A minibinder against a DUF6922 domain-containing protein

The starting design is a helical minibinder of 94 residues, set against a DUF6922 domain-containing protein from the Parcubacteria group.

Target sequence, possibly one domain of the protein: MNTNEKGSLPEIFRPILWSYRFEDMDIKKHKQAIIIQAINYGTLEHWRWIDRTYGREEIRKVMQEISSTTLRAHVKKLAFLLFGLAGQQRT

Starting binder: SREAEILRRLAKKLARELREGPLSREEIRALAEEAFKALVEVLGGEVVKKFSKENLKRYILIIIEFLSGEPVDEEEFERLIEVIYEIKERWASQ

Predicted complex (target, then binder):
Amino acid sequence: MNTNEKGSLPEIFRPILWSYRFEDMDIKKHKQAIIIQAINYGTLEHWRWIDRTYGREEIRKVMQEISSTTLRAHVKKLAFLLFGLAGQQRT
Amino acid sequence: SREAEILRRLAKKLARELREGPLSREEIRALAEEAFKALVEVLGGEVVKKFSKENLKRYILIIIEFLSGEPVDEEEFERLIEVIYEIKERWASQ
């Protein structure tokens, strides 16, 4: 049976939120941490989930608000391109 | 951007080719060379040089499915990744 119909954080996030108490994570309150960890350490499922849950606009805002070194170097350029942070128009 | 367009075109081509049928060895290699070239152009040689096979697989899968919206055939995708990684390793050793 489904486990996230009310917006609870899916269990796939537990391994990439290792420094947090998973049961205390709130999708709205901890949005920034969830997005950062999904981009830095996540798989396709994590990227799909944050895109579906928060939308491109909110993800963009978070990425613009964090320091330039918060995202890991090897994934930063790709995240900017896929979520449309580098001056993207419709693609 | 030009870089985003390069990735979008690659993703659509890979999604189509990996879905439509078993690929010959030569077809896999041609696609792998094209994908590798695009990755270097878009992400930079120093980034791509450091990719583990796991990272290469993860990020190419994200590129394909995020920009094309279509799942890929796992067996064909694995064949492609093996060749891209081989190309990267040979290039990086120069």
């Amino acid at each position: 049976m489904n486990t996230n119909e009310k917006g609870s954080l899916p269990e796939i996030f537990r391994p990439i939120l290792w420094s947090y108490r998973f049961e205390d994570m709130d999708i709205k309150k901890h949005k920034q941490a969830i997005i950062i960890q999904a981009i830095n350490y996540g798989t396709l499922e994590h990227w799909r989930w944050i895109d579906r849950t928060y939308g491109r606009e909110e993800i963009r805002k978070v990425m613009q608000e964090i320091s330039s070194t918060t995202l890991r170097a090897h994934v930063k350029k790709l995240a900017f391109l896929l979520f449309g942070l580098a001056g993207q128009q419709r693609t | 951007s030009r870089e985003a367009e390069i990735l979008r075109r690659l993703a659509k081509k890979l999604a189509r080719e990996l879905r439509e049928g078993p690929l010959s060895r030569e077809e896999i290699r041609a696609l792998a060379e094209e994908a590798f070239k695009a990755l270097v152009e878009v992400l930079g040689g120093e980034v791509v040089k450091k990719f583990s096979k796991e990272n290469l697989k993860r990020y190419i899968l994200i590129i394909i499915e995020f920009l094309s919206g279509e799942p890929v055939d796992e067996e064909e995708f694995e064949r492609l990744i093996e060749v891209i990684y081989e190309i990267k390793e040979r290039w990086a050793s120069q």

The binder lays its fourth helix across a largely nonpolar target surface that includes L44, W47, L78 and L82. At one edge, binder E65 pairs with target R48. At another, binder residues from the first three helices meet target H74, K77 and L81. All structures and binding outcomes here come from computation, not experiment. Each mutant is made from the best design so far, called the reference, and compared with it.

1. L67M changes a leucine in the fourth helix that rests against target L82. With this substitution, the binder is predicted to bind more readily, and the mutant becomes the reference. Methionine touches the same leucine, so the contacts alone do not explain the gain. Its longer, unbranched chain may settle against that residue more comfortably.

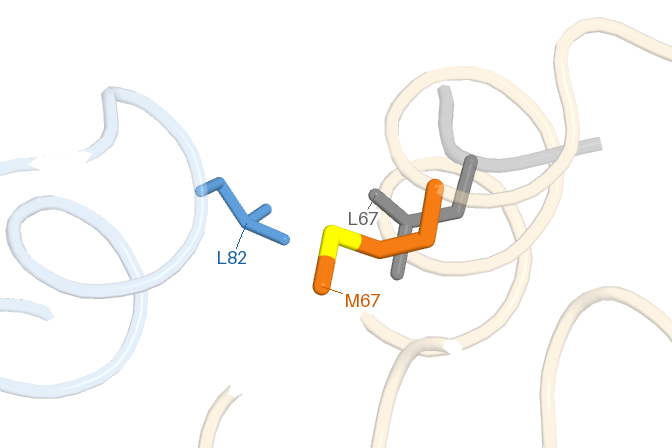
L67M beside target L82, with the old side chain gray, the new one orange and the target blue, as in all the close-ups. Here and below, any dashes link polar atoms that lie close in one sampled model; the text goes by what most predictions agree on, which may be fewer bonds.

2. Y59N replaces a fourth-helix tyrosine that hydrogen-bonds to target H74 and lies against H74, V75 and L78. Under Y59N, predicted binding is worse. Asparagine keeps only L78. Binder F51 moves onto the histidine, while binder V47 leaves it and binder R58 leaves target T43. A short amide probably cannot supply both the reach and the nonpolar surface of tyrosine.

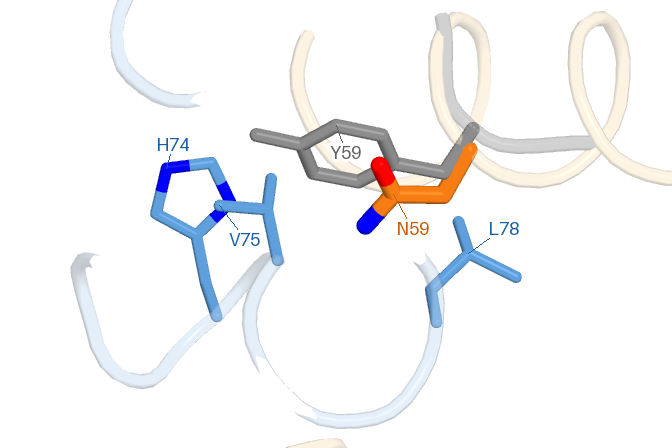
Y59N with target H74, V75 and L78.

3. S1Y and R58T come together. The terminal serine grazes target L81, A86 and G87, while the fourth-helix arginine touches target T43 and hydrogen-bonds to the backbone of G42. Relative to the reference, the modelled interaction is neither stronger nor weaker, and neither substitution is kept. Y1 meets target F80 and L85, and T58 retains T43 without the hydrogen bond. Both changes may matter little, or they may cancel.

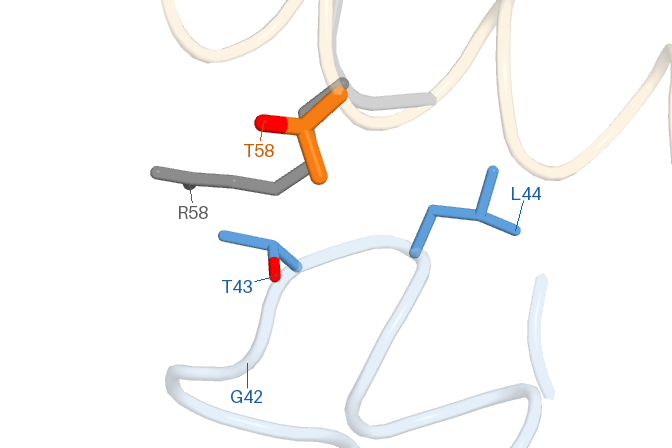
R58T with target G42, T43 and L44.

4. A4D and L61R alter a first-helix alanine that brushes target L81 and a fourth-helix leucine that sits on target L44. This mutant is expected to bind worse. Both new residues keep those partners, while binder F66 gains target R48 and binder R58 loses T43. Placing charges beside nonpolar leucines may be costly, but the loss cannot be assigned to either substitution.

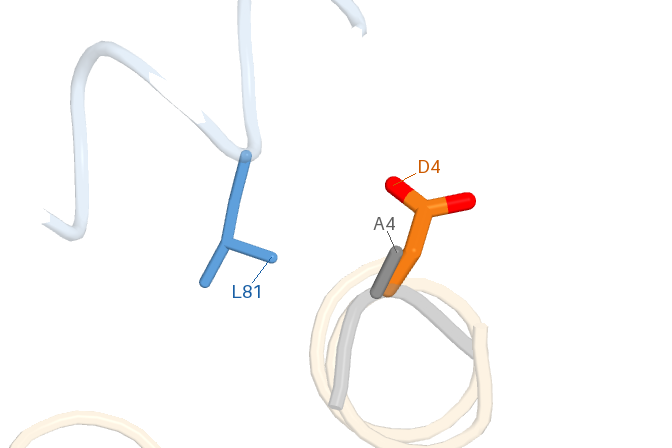
A4D next to target L81.

5. F66L changes the fourth-helix phenylalanine that nestles among target W47, D51, R56, L82 and F83. It appears to leave predicted affinity far lower. Leucine touches W47 and R48 and makes a backbone hydrogen bond to R56, but gives up D51, L82 and F83. Binder R58 also loses target T43. The pocket seems to need more than a nonpolar side chain, as leucine lacks the length and flat face of the ring.

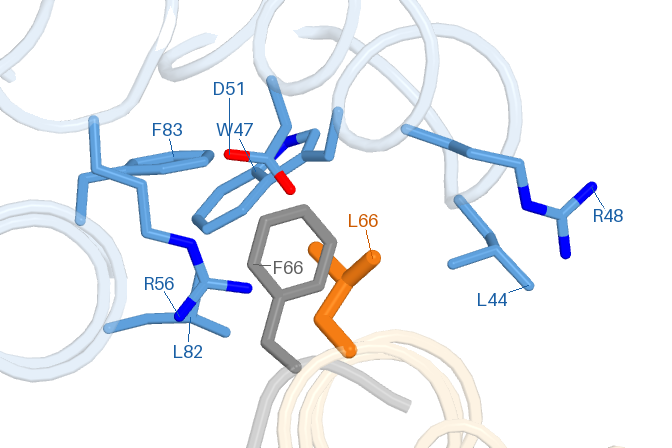
F66L among target L44, W47, R48, D51, R56, L82 and F83.

6. I62L exchanges isomers at a fourth-helix position touching target L44, W47 and L82. Computed affinity drops sharply. Leucine keeps L44 and W47 but no longer reaches L82. Because size and polarity are essentially unchanged, the likely cause is shape: isoleucine branches nearer the backbone and fills the space differently.

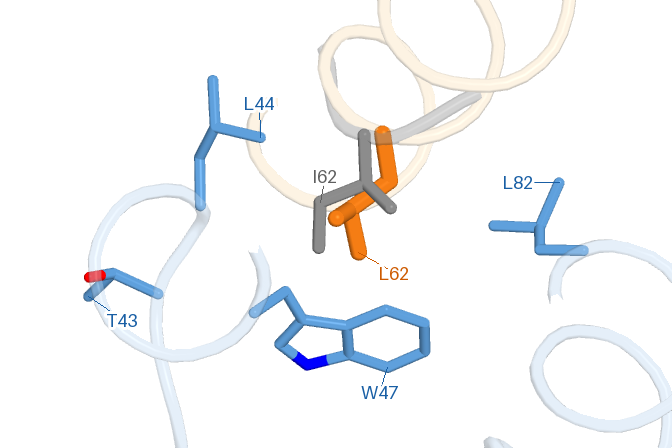
I62L with target T43, L44, W47 and L82.

7. F51I replaces a loop phenylalanine that only skims target H74. The binder is now predicted to bind far less readily. Isoleucine makes no lasting contact with the target, and binder L43 comes away from target L78. So large a loss from so light a contact suggests that the ring supports the binder's own structure, holding nearby residues in place.

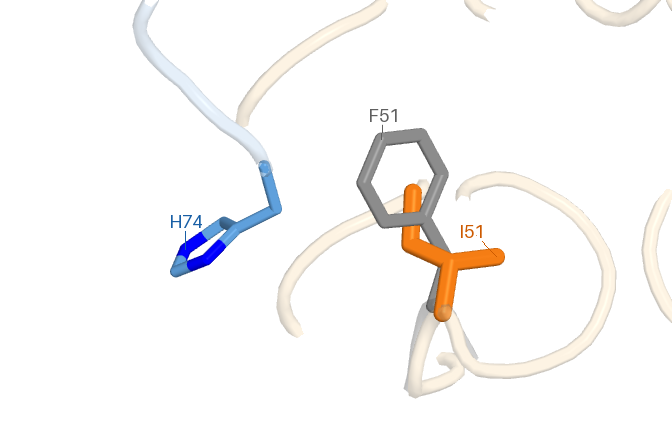
F51I near target H74.

8. I62E puts an acid in place of the isoleucine that meets target L44, W47 and L82. Under this substitution, modelled binding is much worse. No reliable bound arrangement emerges, so there are no new contacts to describe. Burying a carboxylate among nonpolar side chains would strip away its water with little in return.

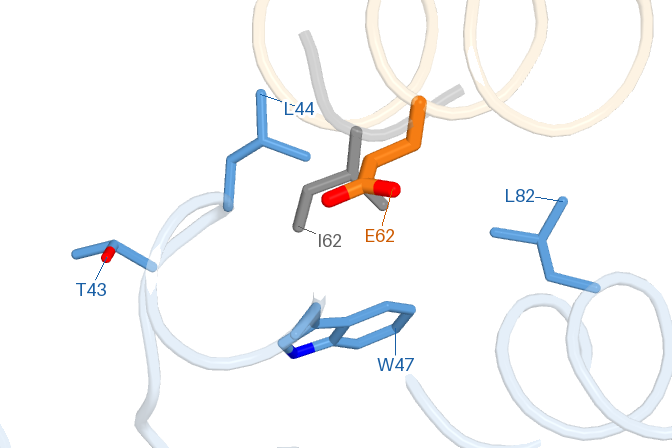
The I62E site with target T43, L44, W47 and L82.

9. A4F enlarges the alanine at the fringe of target L81. Relative to the reference, it makes the predicted interaction weaker. The ring still only brushes L81, and binder F66 picks up target R48. These contacts do not account for the decline, though the added bulk may disturb the binder's own packing.

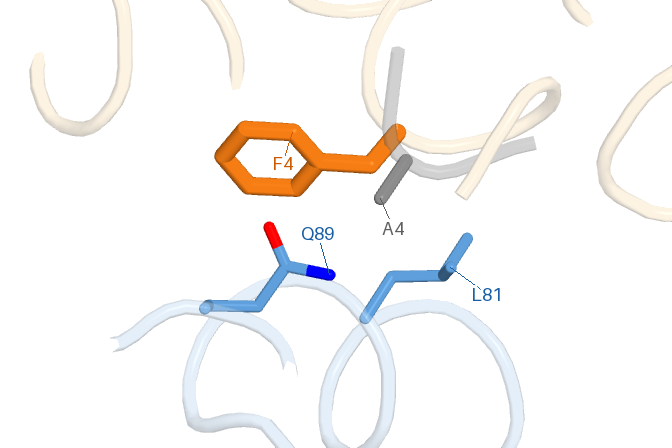
A4F with target L81 and Q89.

10. M67I replaces the methionine lying against target L82. The variant is expected to bind worse than the reference, which keeps M67. Isoleucine still touches L82, as leucine and methionine do. Since methionine is favored over both branched residues, its reach or flexibility may be what counts.

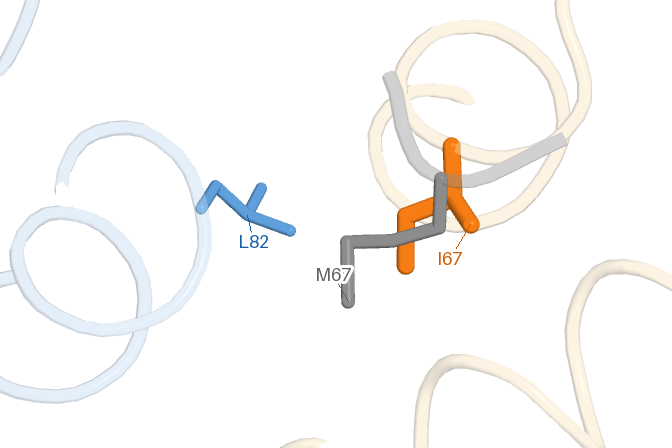
M67I beside target L82.

11. F66W enlarges the ring held among target W47, D51, R56, L82 and F83. This leaves computed affinity lower, though the setback is milder than with leucine. Tryptophan retains all those partners and adds R48. An aromatic face evidently suits the pocket, but the larger ring may crowd it, so a wider set of contacts need not mean a better fit.

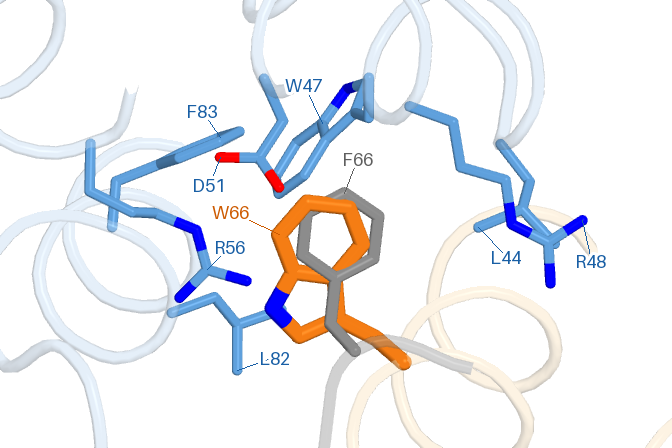
F66W among target L44, W47, R48, D51, R56, L82 and F83.

12. F66S puts a small polar residue at the same position, facing target W47, D51, R56, L82 and F83. Predicted affinity falls steeply, and the binder has no dependable placement on the target. Serine would leave the pocket mostly empty, in keeping with a need for a ring about the size of phenylalanine.

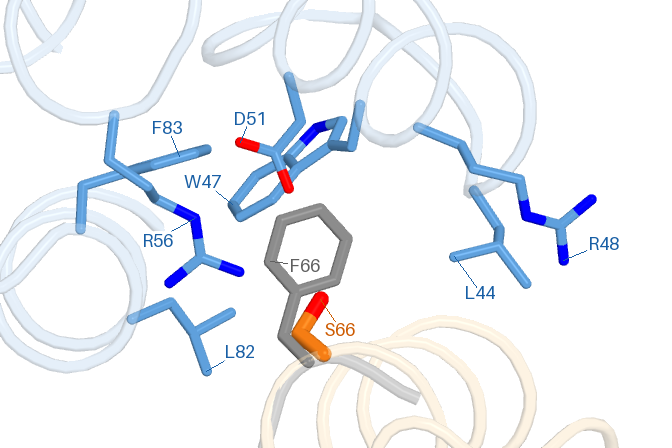
The F66S site with target L44, W47, R48, D51, R56, L82 and F83.

13. R58W and Y59L change neighbors in the fourth helix. The arginine contacts target T43 and the G42 backbone, and the tyrosine hydrogen-bonds to H74 and covers V75 and L78. With both substitutions, the binder is predicted to bind much less readily. Its position on the target becomes uncertain. Losing the tyrosine is a plausible cause, given Y59N, but the bulky tryptophan may also contribute.

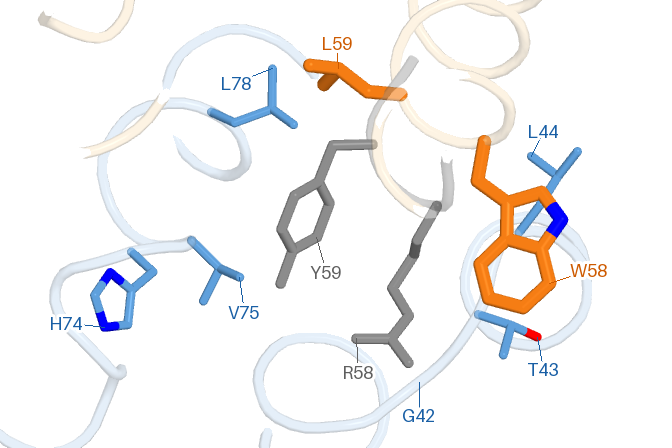
The Y59L and R58W sites with target G42, T43, L44, H74, V75 and L78.

14. E65F replaces the fourth-helix glutamate that touches target L44 and forms a salt bridge with R48. Under E65F, predicted binding is better, and this mutant becomes the reference. Phenylalanine lies against both residues. An exposed salt bridge often contributes little because water competes for the charges, and a ring covering the leucine and the long arginine side chain probably more than repays its loss.

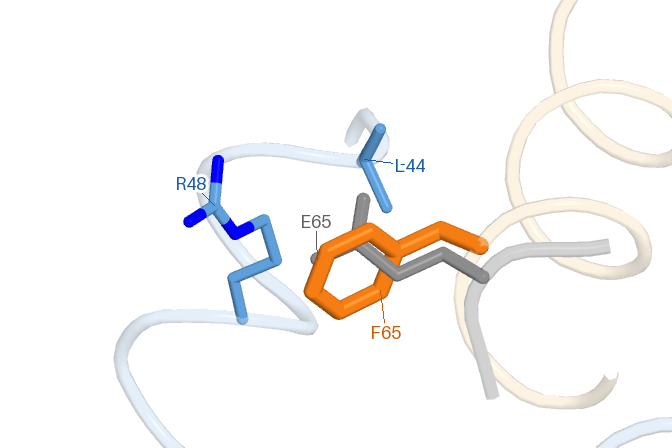
E65F with target L44 and R48.

15. E3D and V42T act on the first and second helices. The glutamate forms a salt bridge with target K77 and touches L81, and the valine makes a backbone hydrogen bond to K77. Relative to the reference, the computed interaction is about as strong, and the pair is not carried forward. All these contacts persist, presumably because aspartate keeps the charge and a backbone bond depends little on the side chain.

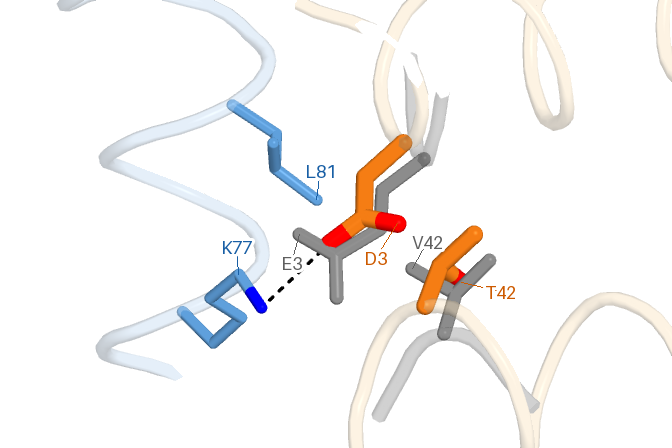
E3D and V42T with target K77 and L81.

16. L61F and I62E replace a leucine on target L44 and an isoleucine that, in this reference, touches L44 and W47. The mutant is expected to bind far worse. No trustworthy bound structure results. I62E alone has a similar effect on the earlier reference, so the charge could suffice to explain this, and the effect of L61F remains unknown.

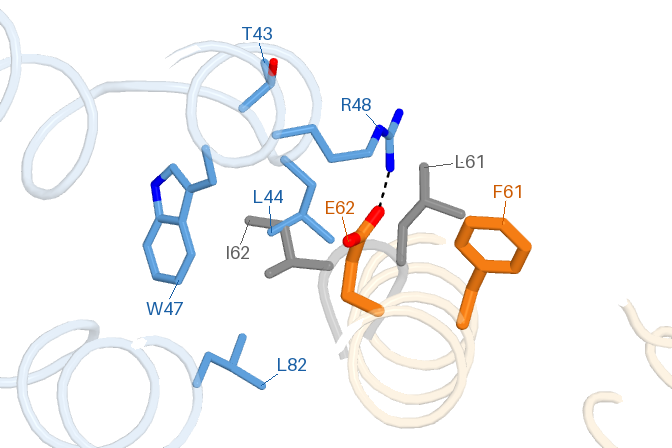
The I62E and L61F sites with target T43, L44, W47, R48 and L82.

17. N55Q and P71E change a fourth-helix asparagine that grazes target H74 and a loop proline with no stable target contact. Together they leave predicted affinity higher, and both pass into the reference. Q55 still only grazes H74, while E71 forms a salt bridge with target R48, which lost its acidic partner with E65F. That bridge is a plausible source of the gain, but neither substitution is tested alone.

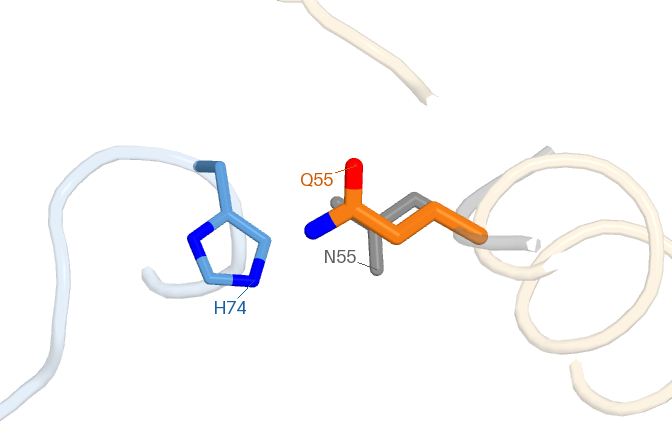
N55Q near target H74.

18. L43Y replaces a second-helix leucine resting on target L78. Modelled affinity goes down sharply. Tyrosine leaves L78 and lies against target H74 and K77 instead. The ring may be too large for the leucine's place, and its new contacts apparently fail to make up for the lost nonpolar packing.

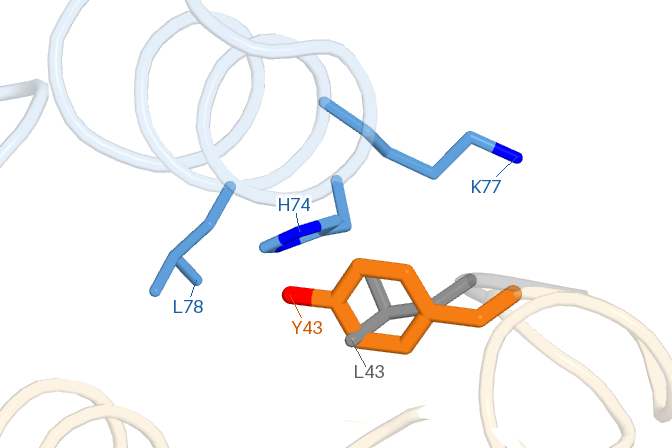
L43Y with target H74, K77 and L78.

The best design overall is mutant 17, which carries N55Q, E65F, M67 in place of L67, and P71E. It is predicted to bind far better than the starting design, and its interface is modelled with confidence.

Final binder: SREAEILRRLAKKLARELREGPLSREEIRALAEEAFKALVEVLGGEVVKKFSKEQLKRYILIIIFFMSGEEVDEEEFERLIEVIYEIKERWASQ

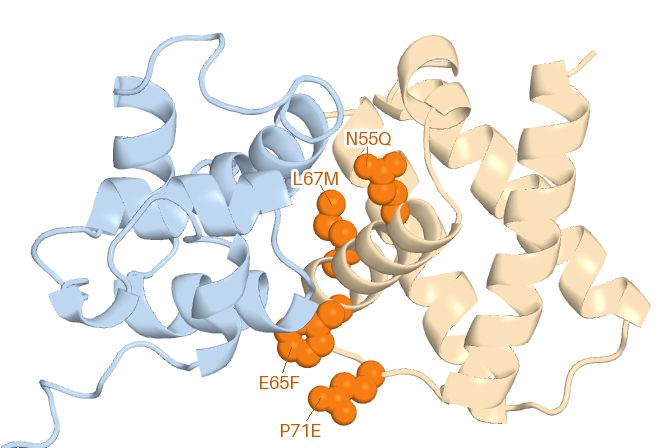
The whole final complex, with the target pale blue, the binder pale orange and the side chains that differ from the start shown as orange spheres.

The predictions favor a closely fitted nonpolar core on the binder's fourth helix. They call for phenylalanine at 66, in the pocket around target W47, L82 and F83, isoleucine at 62 against target L44 and W47, and methionine at 67 against target L82. Around target H74 and L78, they favor tyrosine at binder position 59, leucine at 43 and phenylalanine at 51, the last perhaps as a structural support. Target R48 appears well served by a ring at 65, possibly helped by an acid at 71, which is tested only alongside Q55. The edge at target K77 tolerates conservative changes at 3 and 42.

The predictions weigh against a charge at 62, a smaller or larger residue at 66, loss of the ring at 51 or 59, and added bulk at 4 or 43. In the core, even an exchange of isomers can carry a large predicted cost, so shape deserves as much attention as nonpolar character.